# Side-chain changes in a minibinder against a MarR family regulator

The target was the MarR family EPS-associated transcriptional regulator from Burkholderiales.

Target sequence: MNDHPAHPAPADTEASPAAQLELLRLLEQHPEYSQRQLAVALGLSLGKTHYLLKAVLGKGWVKAKNFRRSDHKLGYLYVLTPQGVRQRLQLTQAFLLRKEREYEMLKSQIVSLREELAAQTKAQA

Starting binder sequence: MSKERAIKILEKGFQDFVKVVAEIIEDFVEELKEIKKDYKSDSDISDDEYEEALDDAIEDFLINMSLQITQFLSEVEEAIEELRQ

Structure prediction before any mutation:
């Protein structure tokens, strides 16, 4: 029997592959989001979000283009580089593979539990 | 060929960096002036609201500057990689 949860919460890593994938996907959908908006969407603190964003910028996966917002504050428009697009696809493939393994393990656990219950029912009859 | 590409990356990156750093500093100074002016002219603004506005302005300045430094350093690393080829 597998003691690990099938789907751990994302709160335990700042630069994990899962967090990187979620950020890159979010930036593709909302390239204009502020770091505060990204934090809300990711369910992370501003500091953790900033750290994650710095990581993908530092790797050259994302570039930020500056623009002047209507309130005169500086905003950013994020663009995935070709390297960033490749990394997002690789992260997607790895995440899918990992989820498929977790699904097969869960299926096996369910079968084992059903067999155990069936055996106990027969022994009591 | 790779040397000229590295020079172009550095020139563009440096020009963009200098320009945006100046804008971040100008925005920060202007925002501080506005926060102070609003607090002095509007009795409905509490001390706590004033402190929060200052804290938010400082945090925004720090994270914007941090992003620009990170992006410029990444571009420098790209230029170094081009020179190693």
């Amino acid at each position: 029997m597998n003691d690990h949860p099938a789907h751990p919460a994302p709160a335990d890593t700042e630069a994990s592959p899962a967090a990187q994938l979620e950020l890159l996907r979010l930036l593709e959908q909302h390239p204009e989001y502020s770091q505060r908006q990204l934090a809300v969407a990711l369910g992370l603190s501003l500091g953790k979000t900033h750290y994650l964003l710095k990581a993908v910028l530092g790797k050259g996966w994302v570039k930020a283009k500056n623009f002047r917002r209507s309130d005169h504050k500086l905003g950013y428009l994020y663009v995935l580089t070709p390297q960033g697009v490749r990394q997002r696809l690789q992260l997607t493939q790895a995440f899918l593979l990992r989820k498929e393994r977790e699904y097969e393990m869960l299926k096996s656990q369910i079968v084992s539990l059903r067999e155990e219950l069936a055996a106990q029912t027969k022994a009591q009859a | 060929m790779s040397k000229e590409r590295a020079i172009k990356i550095l020139e563009k990156g440096f020009q963009d960096f200098v320009k945006v750093v100046a804008e971040i500093i100008e925005d920060f100074v202007e925002e501080l002036k506005e926060i102070k002016k609003d607090y002095k002219s509007d009795s409905d603004i509490s001390d706590d609201e004033y402190e929060e506005a200052l804290d938010d302005a400082i945090e925004d300045f720090l994270i914007n500057m941090s992003l620009q430094i990170t992006q410029f350093l990444s571009e420098v690393e790209e230029a170094i990689e081009e020179l190693r080829q």

All structures and effects on binding described here were computed rather than measured experimentally.

## 1. Glu30Asp/Thr70Phe

In the starting binder, the first baseline, Glu30 on helix 1 had no stable target contact, while Thr70 on helix 2 lay against target Lys54 and Leu57. Together the changes gave a predicted gain and became the baseline.

Asp30 remained unengaged, whereas Phe70 kept both contacts and added target Gly58, although binder Asn64, Leu67 and Gln71 lost some packing. The ring plausibly covered the surface left open by glycine's missing side chain, but neither change was tested alone.

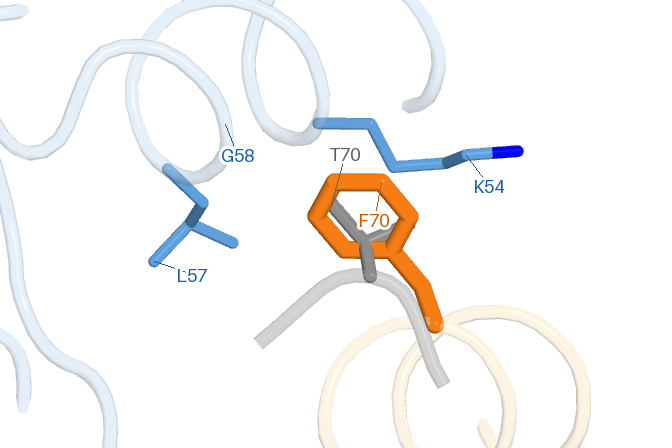
Thr70Phe beside target Lys54, Leu57 and Gly58, with the old side chain gray, the new one orange and target residues blue. Dashes in these pictures mark polar contacts in a single prediction; the text counts only contacts that most of the models share.

## 2. Ile63Val

Binder Ile63, on helix 2, rested against target Gln35, Leu46 and His50. Predicted affinity rose with valine, which was carried forward.

Val63 preserved these contacts and gained a backbone hydrogen bond to target Gln35. Removing one carbon may have let the helix settle closer.

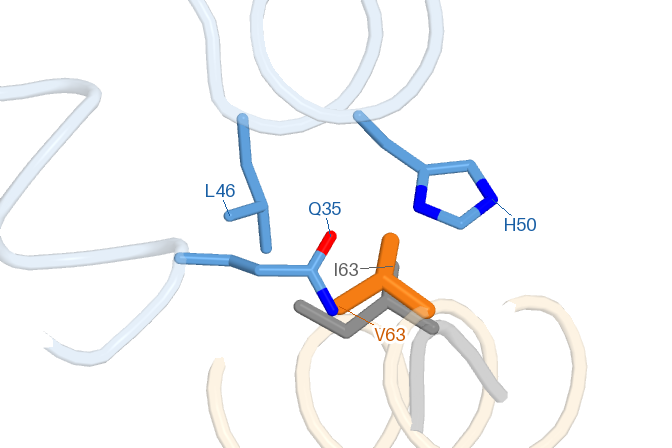
Ile63Val with target Gln35, Leu46 and His50.

## 3. Leu62Ile

The neighboring binder residue, Leu62, made no persistent contact with the target. Predicted binding was essentially unchanged, and the baseline kept leucine.

Ile62 was equally uninvolved, consistent with a conservative exchange outside the interface.

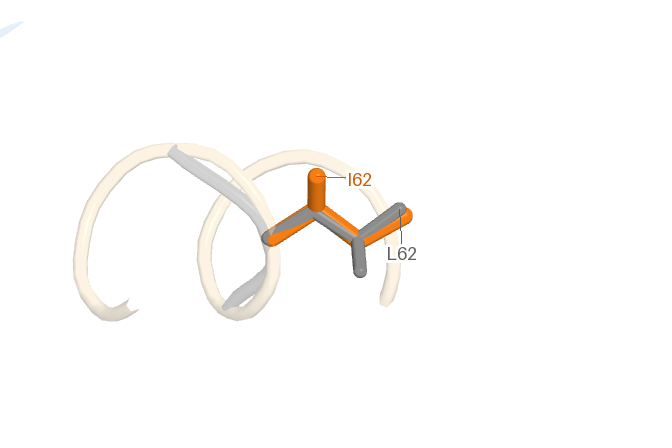
Leu62Ile, with no target residue near enough to draw.

## 4. Glu23Tyr

On binder helix 1, Glu23 lay against target Arg68 and formed a salt bridge with it. Tyrosine was predicted to weaken binding greatly and was rejected.

The complex could not be modelled with confidence. A bulky, neutral ring probably could not replace the carboxylate's pairing with arginine.

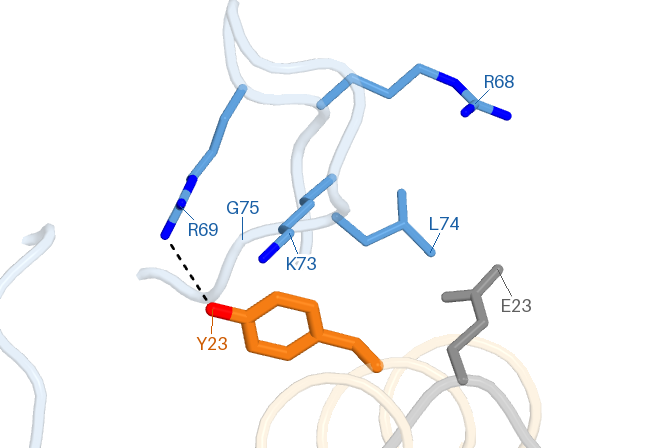
Glu23Tyr near target Arg68, Arg69, Lys73, Leu74 and Gly75.

## 5. Phe70Asp/Gln71Phe

Binder Phe70 covered target Lys54, Leu57 and Gly58, and Gln71 hydrogen-bonded to the backbone of target Ala64. The pair produced a large predicted loss, so the baseline stood.

No reliable binding arrangement emerged. Aspartate put a charge against a largely nonpolar patch, while phenylalanine at 71 could not make the side-chain hydrogen bond; either could have been responsible.

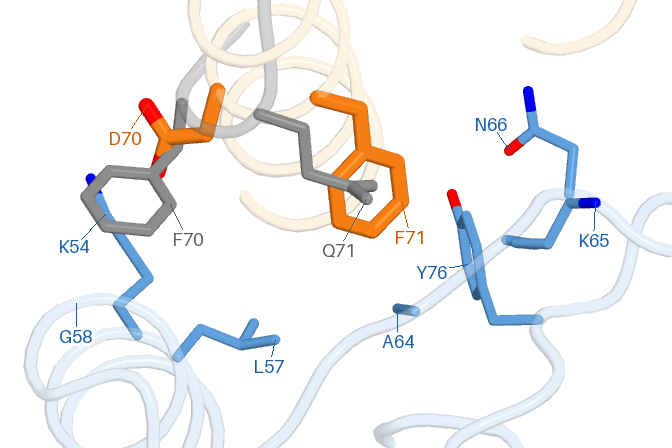
Phe70Asp/Gln71Phe with nearby target residues, including Lys54, Leu57, Gly58 and Ala64.

## 6. Val63Leu/Leu67Arg

Binder Val63 contacted target Gln35, Leu46 and His50; one turn along, Leu67 sat against target Leu57 and Tyr76. This variant was predicted to bind far more weakly and was discarded.

Its placement on the target was uncertain. Arginine likely brought charge into a hydrophobic site, and leucine may have crowded position 63, but the two effects were not separated.

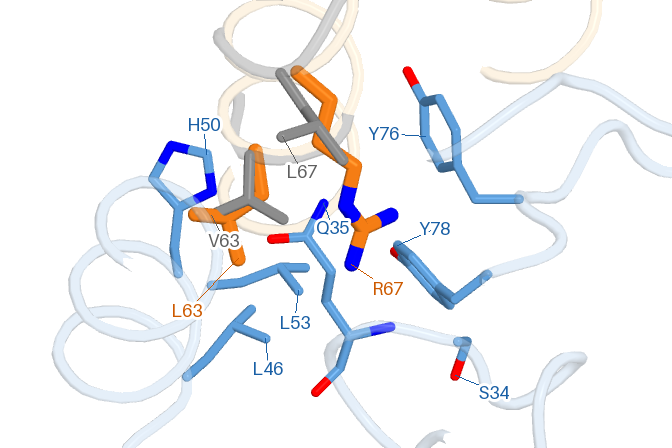
Val63Leu/Leu67Arg overlaid on the baseline pose, near target Gln35, Leu46, His50, Leu53 and Tyr76.

## 7. Leu67Val

Here binder Leu67, which touched target Leu57 and Tyr76, was shortened with no accompanying change. Predicted affinity fell sharply, and leucine was retained.

No dependable complex was obtained. Valine is hydrophobic too, so the site apparently also required leucine's reach and shape.

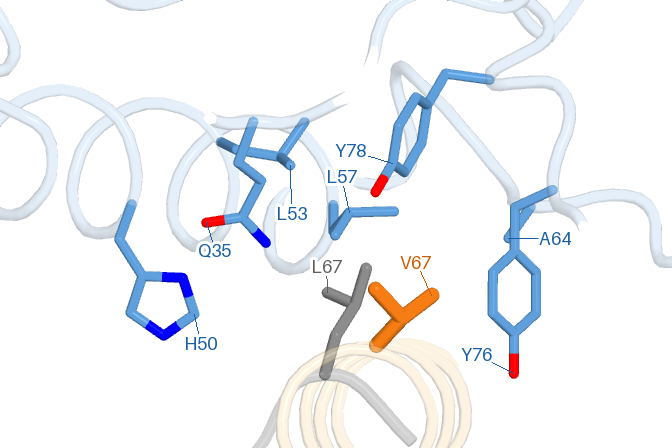
Leu67Val among target residues including His50, Leu53, Leu57 and Tyr76.

## 8. Asp56Asn/Glu59Lys

Both acids on binder helix 2 formed salt bridges with target Arg36, which Asp56 also engaged through packing and a backbone hydrogen bond. The combination was computed to be strongly unfavorable and was not kept.

The binding mode was left unresolved. Neutralizing one charge and reversing the other probably undermined the attraction to the arginine, though their individual shares were unknown.

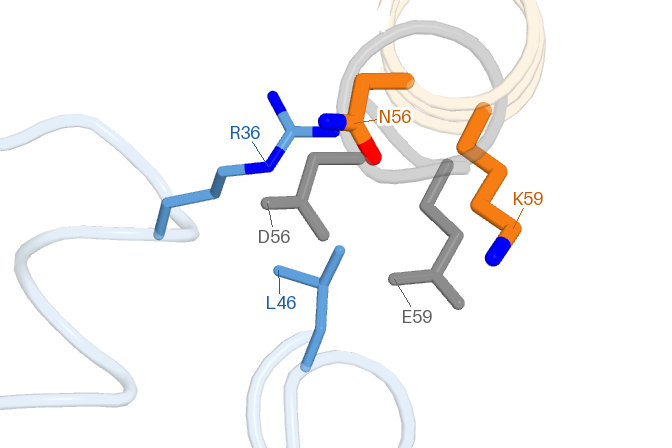
Asp56Asn/Glu59Lys with target Arg36 and Leu46.

## 9. Phe70Tyr

This change added a hydroxyl to binder Phe70, the ring lying over target Lys54, Leu57 and Gly58. A large predicted loss followed, leaving the baseline in place.

The model gave no trustworthy interface to explain so great an effect. Possibly the hydroxyl lacked room or a hydrogen-bonding partner at the ring's tip.

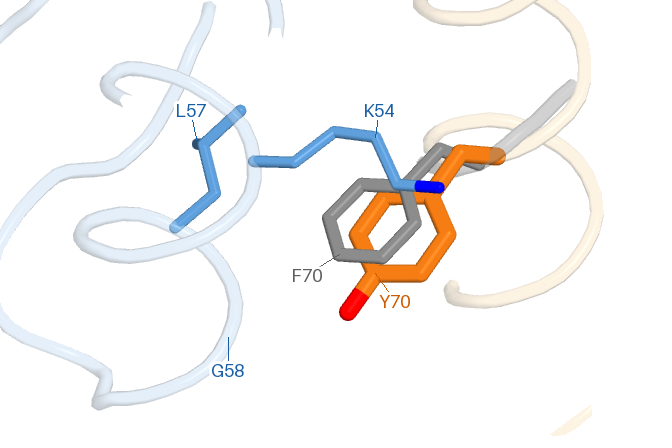
Phe70Tyr beside target Lys54, Leu57 and Gly58.

## 10. Asp27Ile

Binder Asp27, on helix 1, made a salt bridge with target Arg68 and a hydrogen bond to the backbone of target Leu74. Isoleucine was predicted to weaken binding severely and was dropped.

The variant could not be positioned reliably. A hydrocarbon side chain can make neither interaction, which likely accounted for the loss.

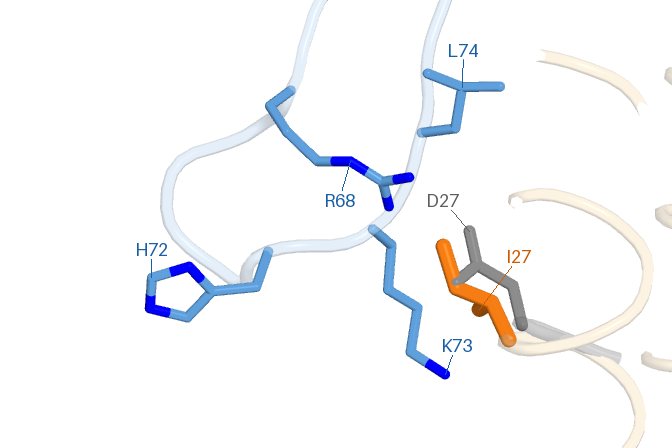
Asp27Ile overlaid on the baseline pose, with target Arg68, His72, Lys73 and Leu74.

## 11. Asp56Tyr

Binder Asp56 held target Arg36 through a salt bridge, packing and a backbone hydrogen bond. With tyrosine, predicted affinity fell, and aspartate stayed in the baseline.

Tyr56 kept the packing and backbone bond but traded the salt bridge for another hydrogen bond. A neutral partner appeared to suit the arginine less well than a charged one.

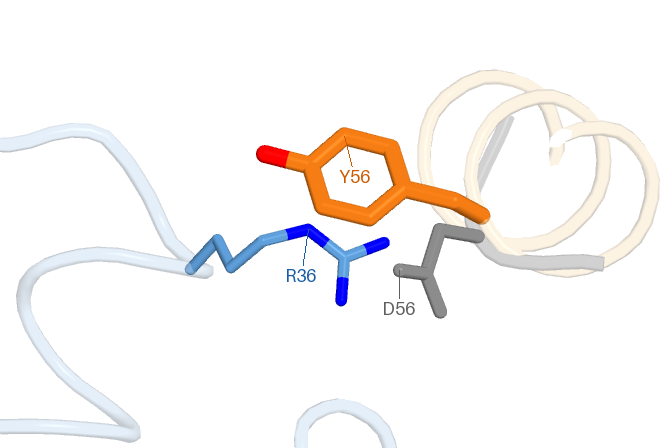
Asp56Tyr with target Arg36.

## 12. Glu59Asp

Binder Glu59 supplied another salt bridge to target Arg36. Shortening it had no appreciable effect on predicted affinity, and the change was not adopted.

Asp59 only grazed target Arg36 and Leu46. Nearby negative charge may have been sufficient here without a close ion pair.

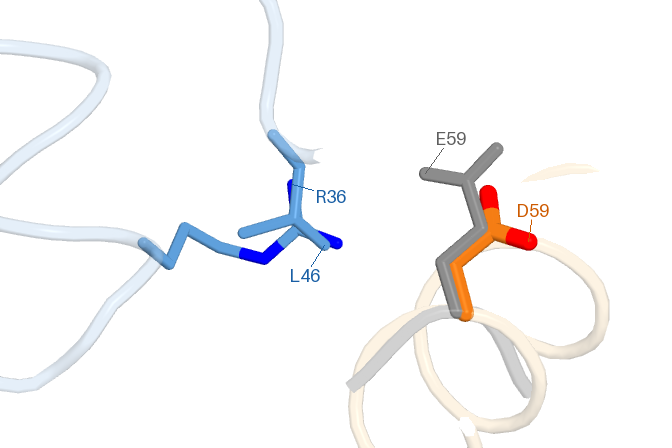
Glu59Asp with target Arg36 and Leu46.

## 13. Ser66Asp

On binder helix 2, Ser66 touched and hydrogen-bonded to target His50. The aspartate variant was predicted to bind more tightly and became the baseline.

Asp66 maintained both interactions and added a salt bridge to target Lys54. The gain probably came from pairing with this lysine without giving up the histidine.

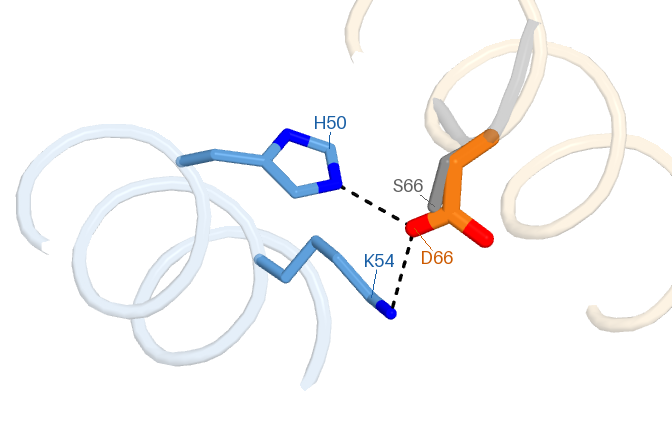
Ser66Asp with target His50 and Lys54.

## 14. Phe70Lys

A flexible, charged chain replaced binder Phe70 over target Lys54, Leu57 and Gly58. The change was computed to be highly unfavorable, and phenylalanine remained.

No well-defined complex was predicted. Lysine presumably sacrificed the flat nonpolar contact and placed a like charge beside target Lys54.

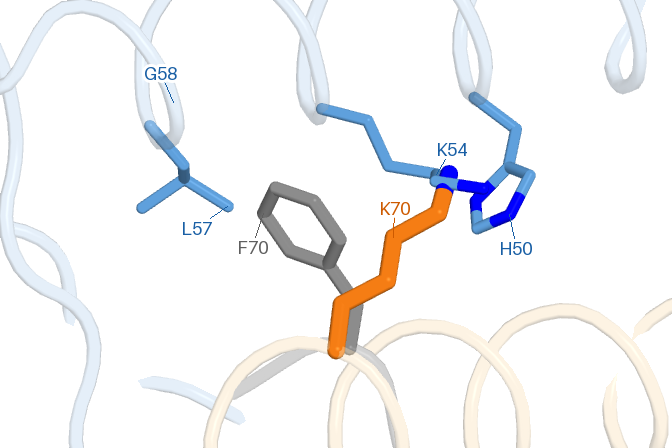
Phe70Lys overlaid on the baseline pose, with target His50, Lys54, Leu57 and Gly58.

## 15. Glu31Asp/Val63Pro

In the baseline, Glu31 on helix 1 had no lasting target contact, while Val63 packed against target Gln35, Leu46 and His50. The variant showed a predicted loss and was set aside.

Asp31 gained a salt bridge to target Lys73. Pro63 kept the backbone hydrogen bond to Gln35 but no longer packed against it. Binder Asp56 also lost its salt bridge and packing with target Arg36, and Glu59 its contact with target Leu46. Proline may have distorted helix 2, although its effect was not isolated.

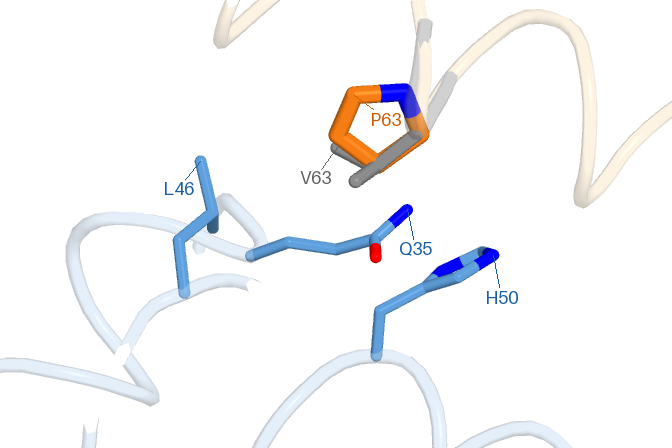
Val63Pro with target Gln35, Leu46 and His50.

## 16. Ser74Leu

Binder Ser74, further along helix 2, had no consistent target contact in the baseline. Leucine left predicted affinity about level and was not carried forward.

Leu74 reached target Gly58 and binder Leu67 picked up target Leu53, but binder Gln68 lost a backbone hydrogen bond with target Tyr76. These shifts may have cancelled out.

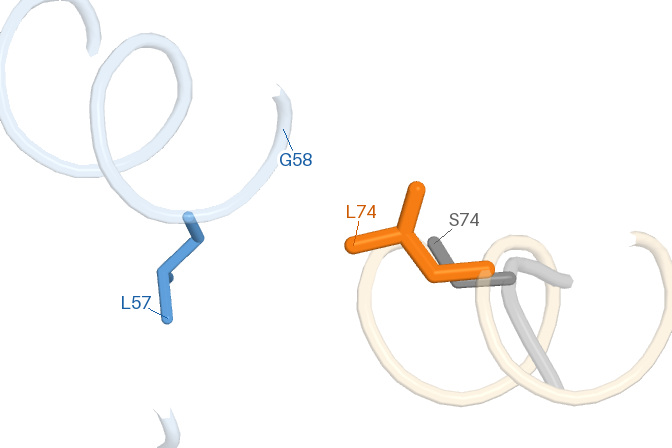
Ser74Leu with target Leu57 and Gly58.

## 17. Gly13Ala

Gly13, on binder helix 1, lay away from the target. The computed effect on binding was negligible, and the baseline was left as it was.

Ala13 likewise made no stable contact. Alanine generally favors helices, but no benefit was apparent at the interface.

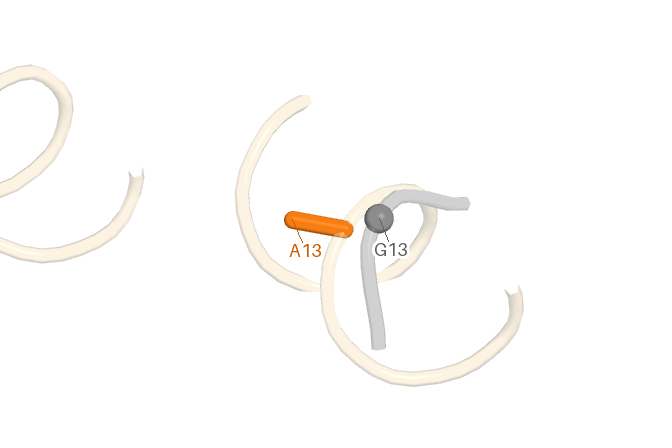
Gly13Ala, with no target residue close enough to draw.

## Final design and target preferences

The best design was variant 13, carrying Glu30Asp/Ile63Val/Ser66Asp/Thr70Phe. It was predicted to bind far more tightly than the starting binder, through a confidently modelled interface.

Final binder sequence: MSKERAIKILEKGFQDFVKVVAEIIEDFVDELKEIKKDYKSDSDISDDEYEEALDDAIEDFLVNMDLQIFQFLSEVEEAIEELRQ

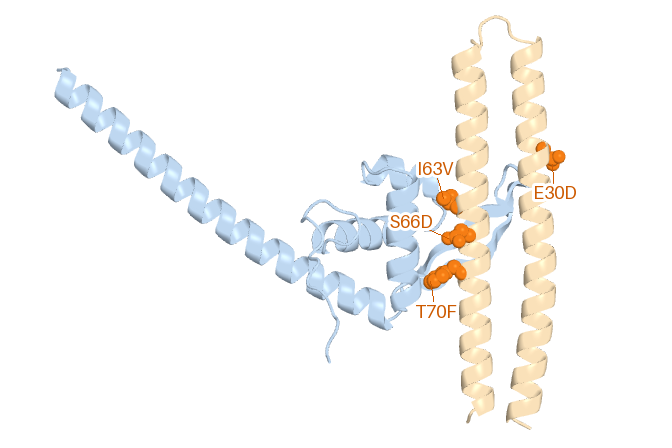
The final complex, with the target pale blue, the binder pale orange and side chains that differ from the start as orange spheres.

The predictions favored a closely fitted nonpolar strip on binder helix 2: compact valine at 63 against target Gln35, Leu46 and His50; leucine at 67 against His50, Leu57 and Tyr76; and phenylalanine at 70 over Lys54, Leu57 and Gly58. Binder Asn64, Gln68 and Gln71 added hydrogen bonds to target Gln35, Ala64, Asn66 and Tyr76, and binder Val20 packed against Asn66, but none of these binder positions was changed alone.

Around this strip, the predictions favored acids facing the target's basic residues: binder Glu23 and Asp27 at Arg68, binder Asp66 at Lys54 and His50, and binder Asp56 and Glu59 at Arg36, joined by the untested Asp60. Either acid served at 59, and the changes tried at 13, 62 and 74 made little difference.

The predictions argued against uncharged replacements at binder positions 23, 27 and 56, shortening Leu67, and adding a hydroxyl or positive charge at 70. Leucine or proline at 63, lysine at 59, arginine at 67, aspartate at 70 and phenylalanine at 71 were also suspect, although each appeared only in a paired change.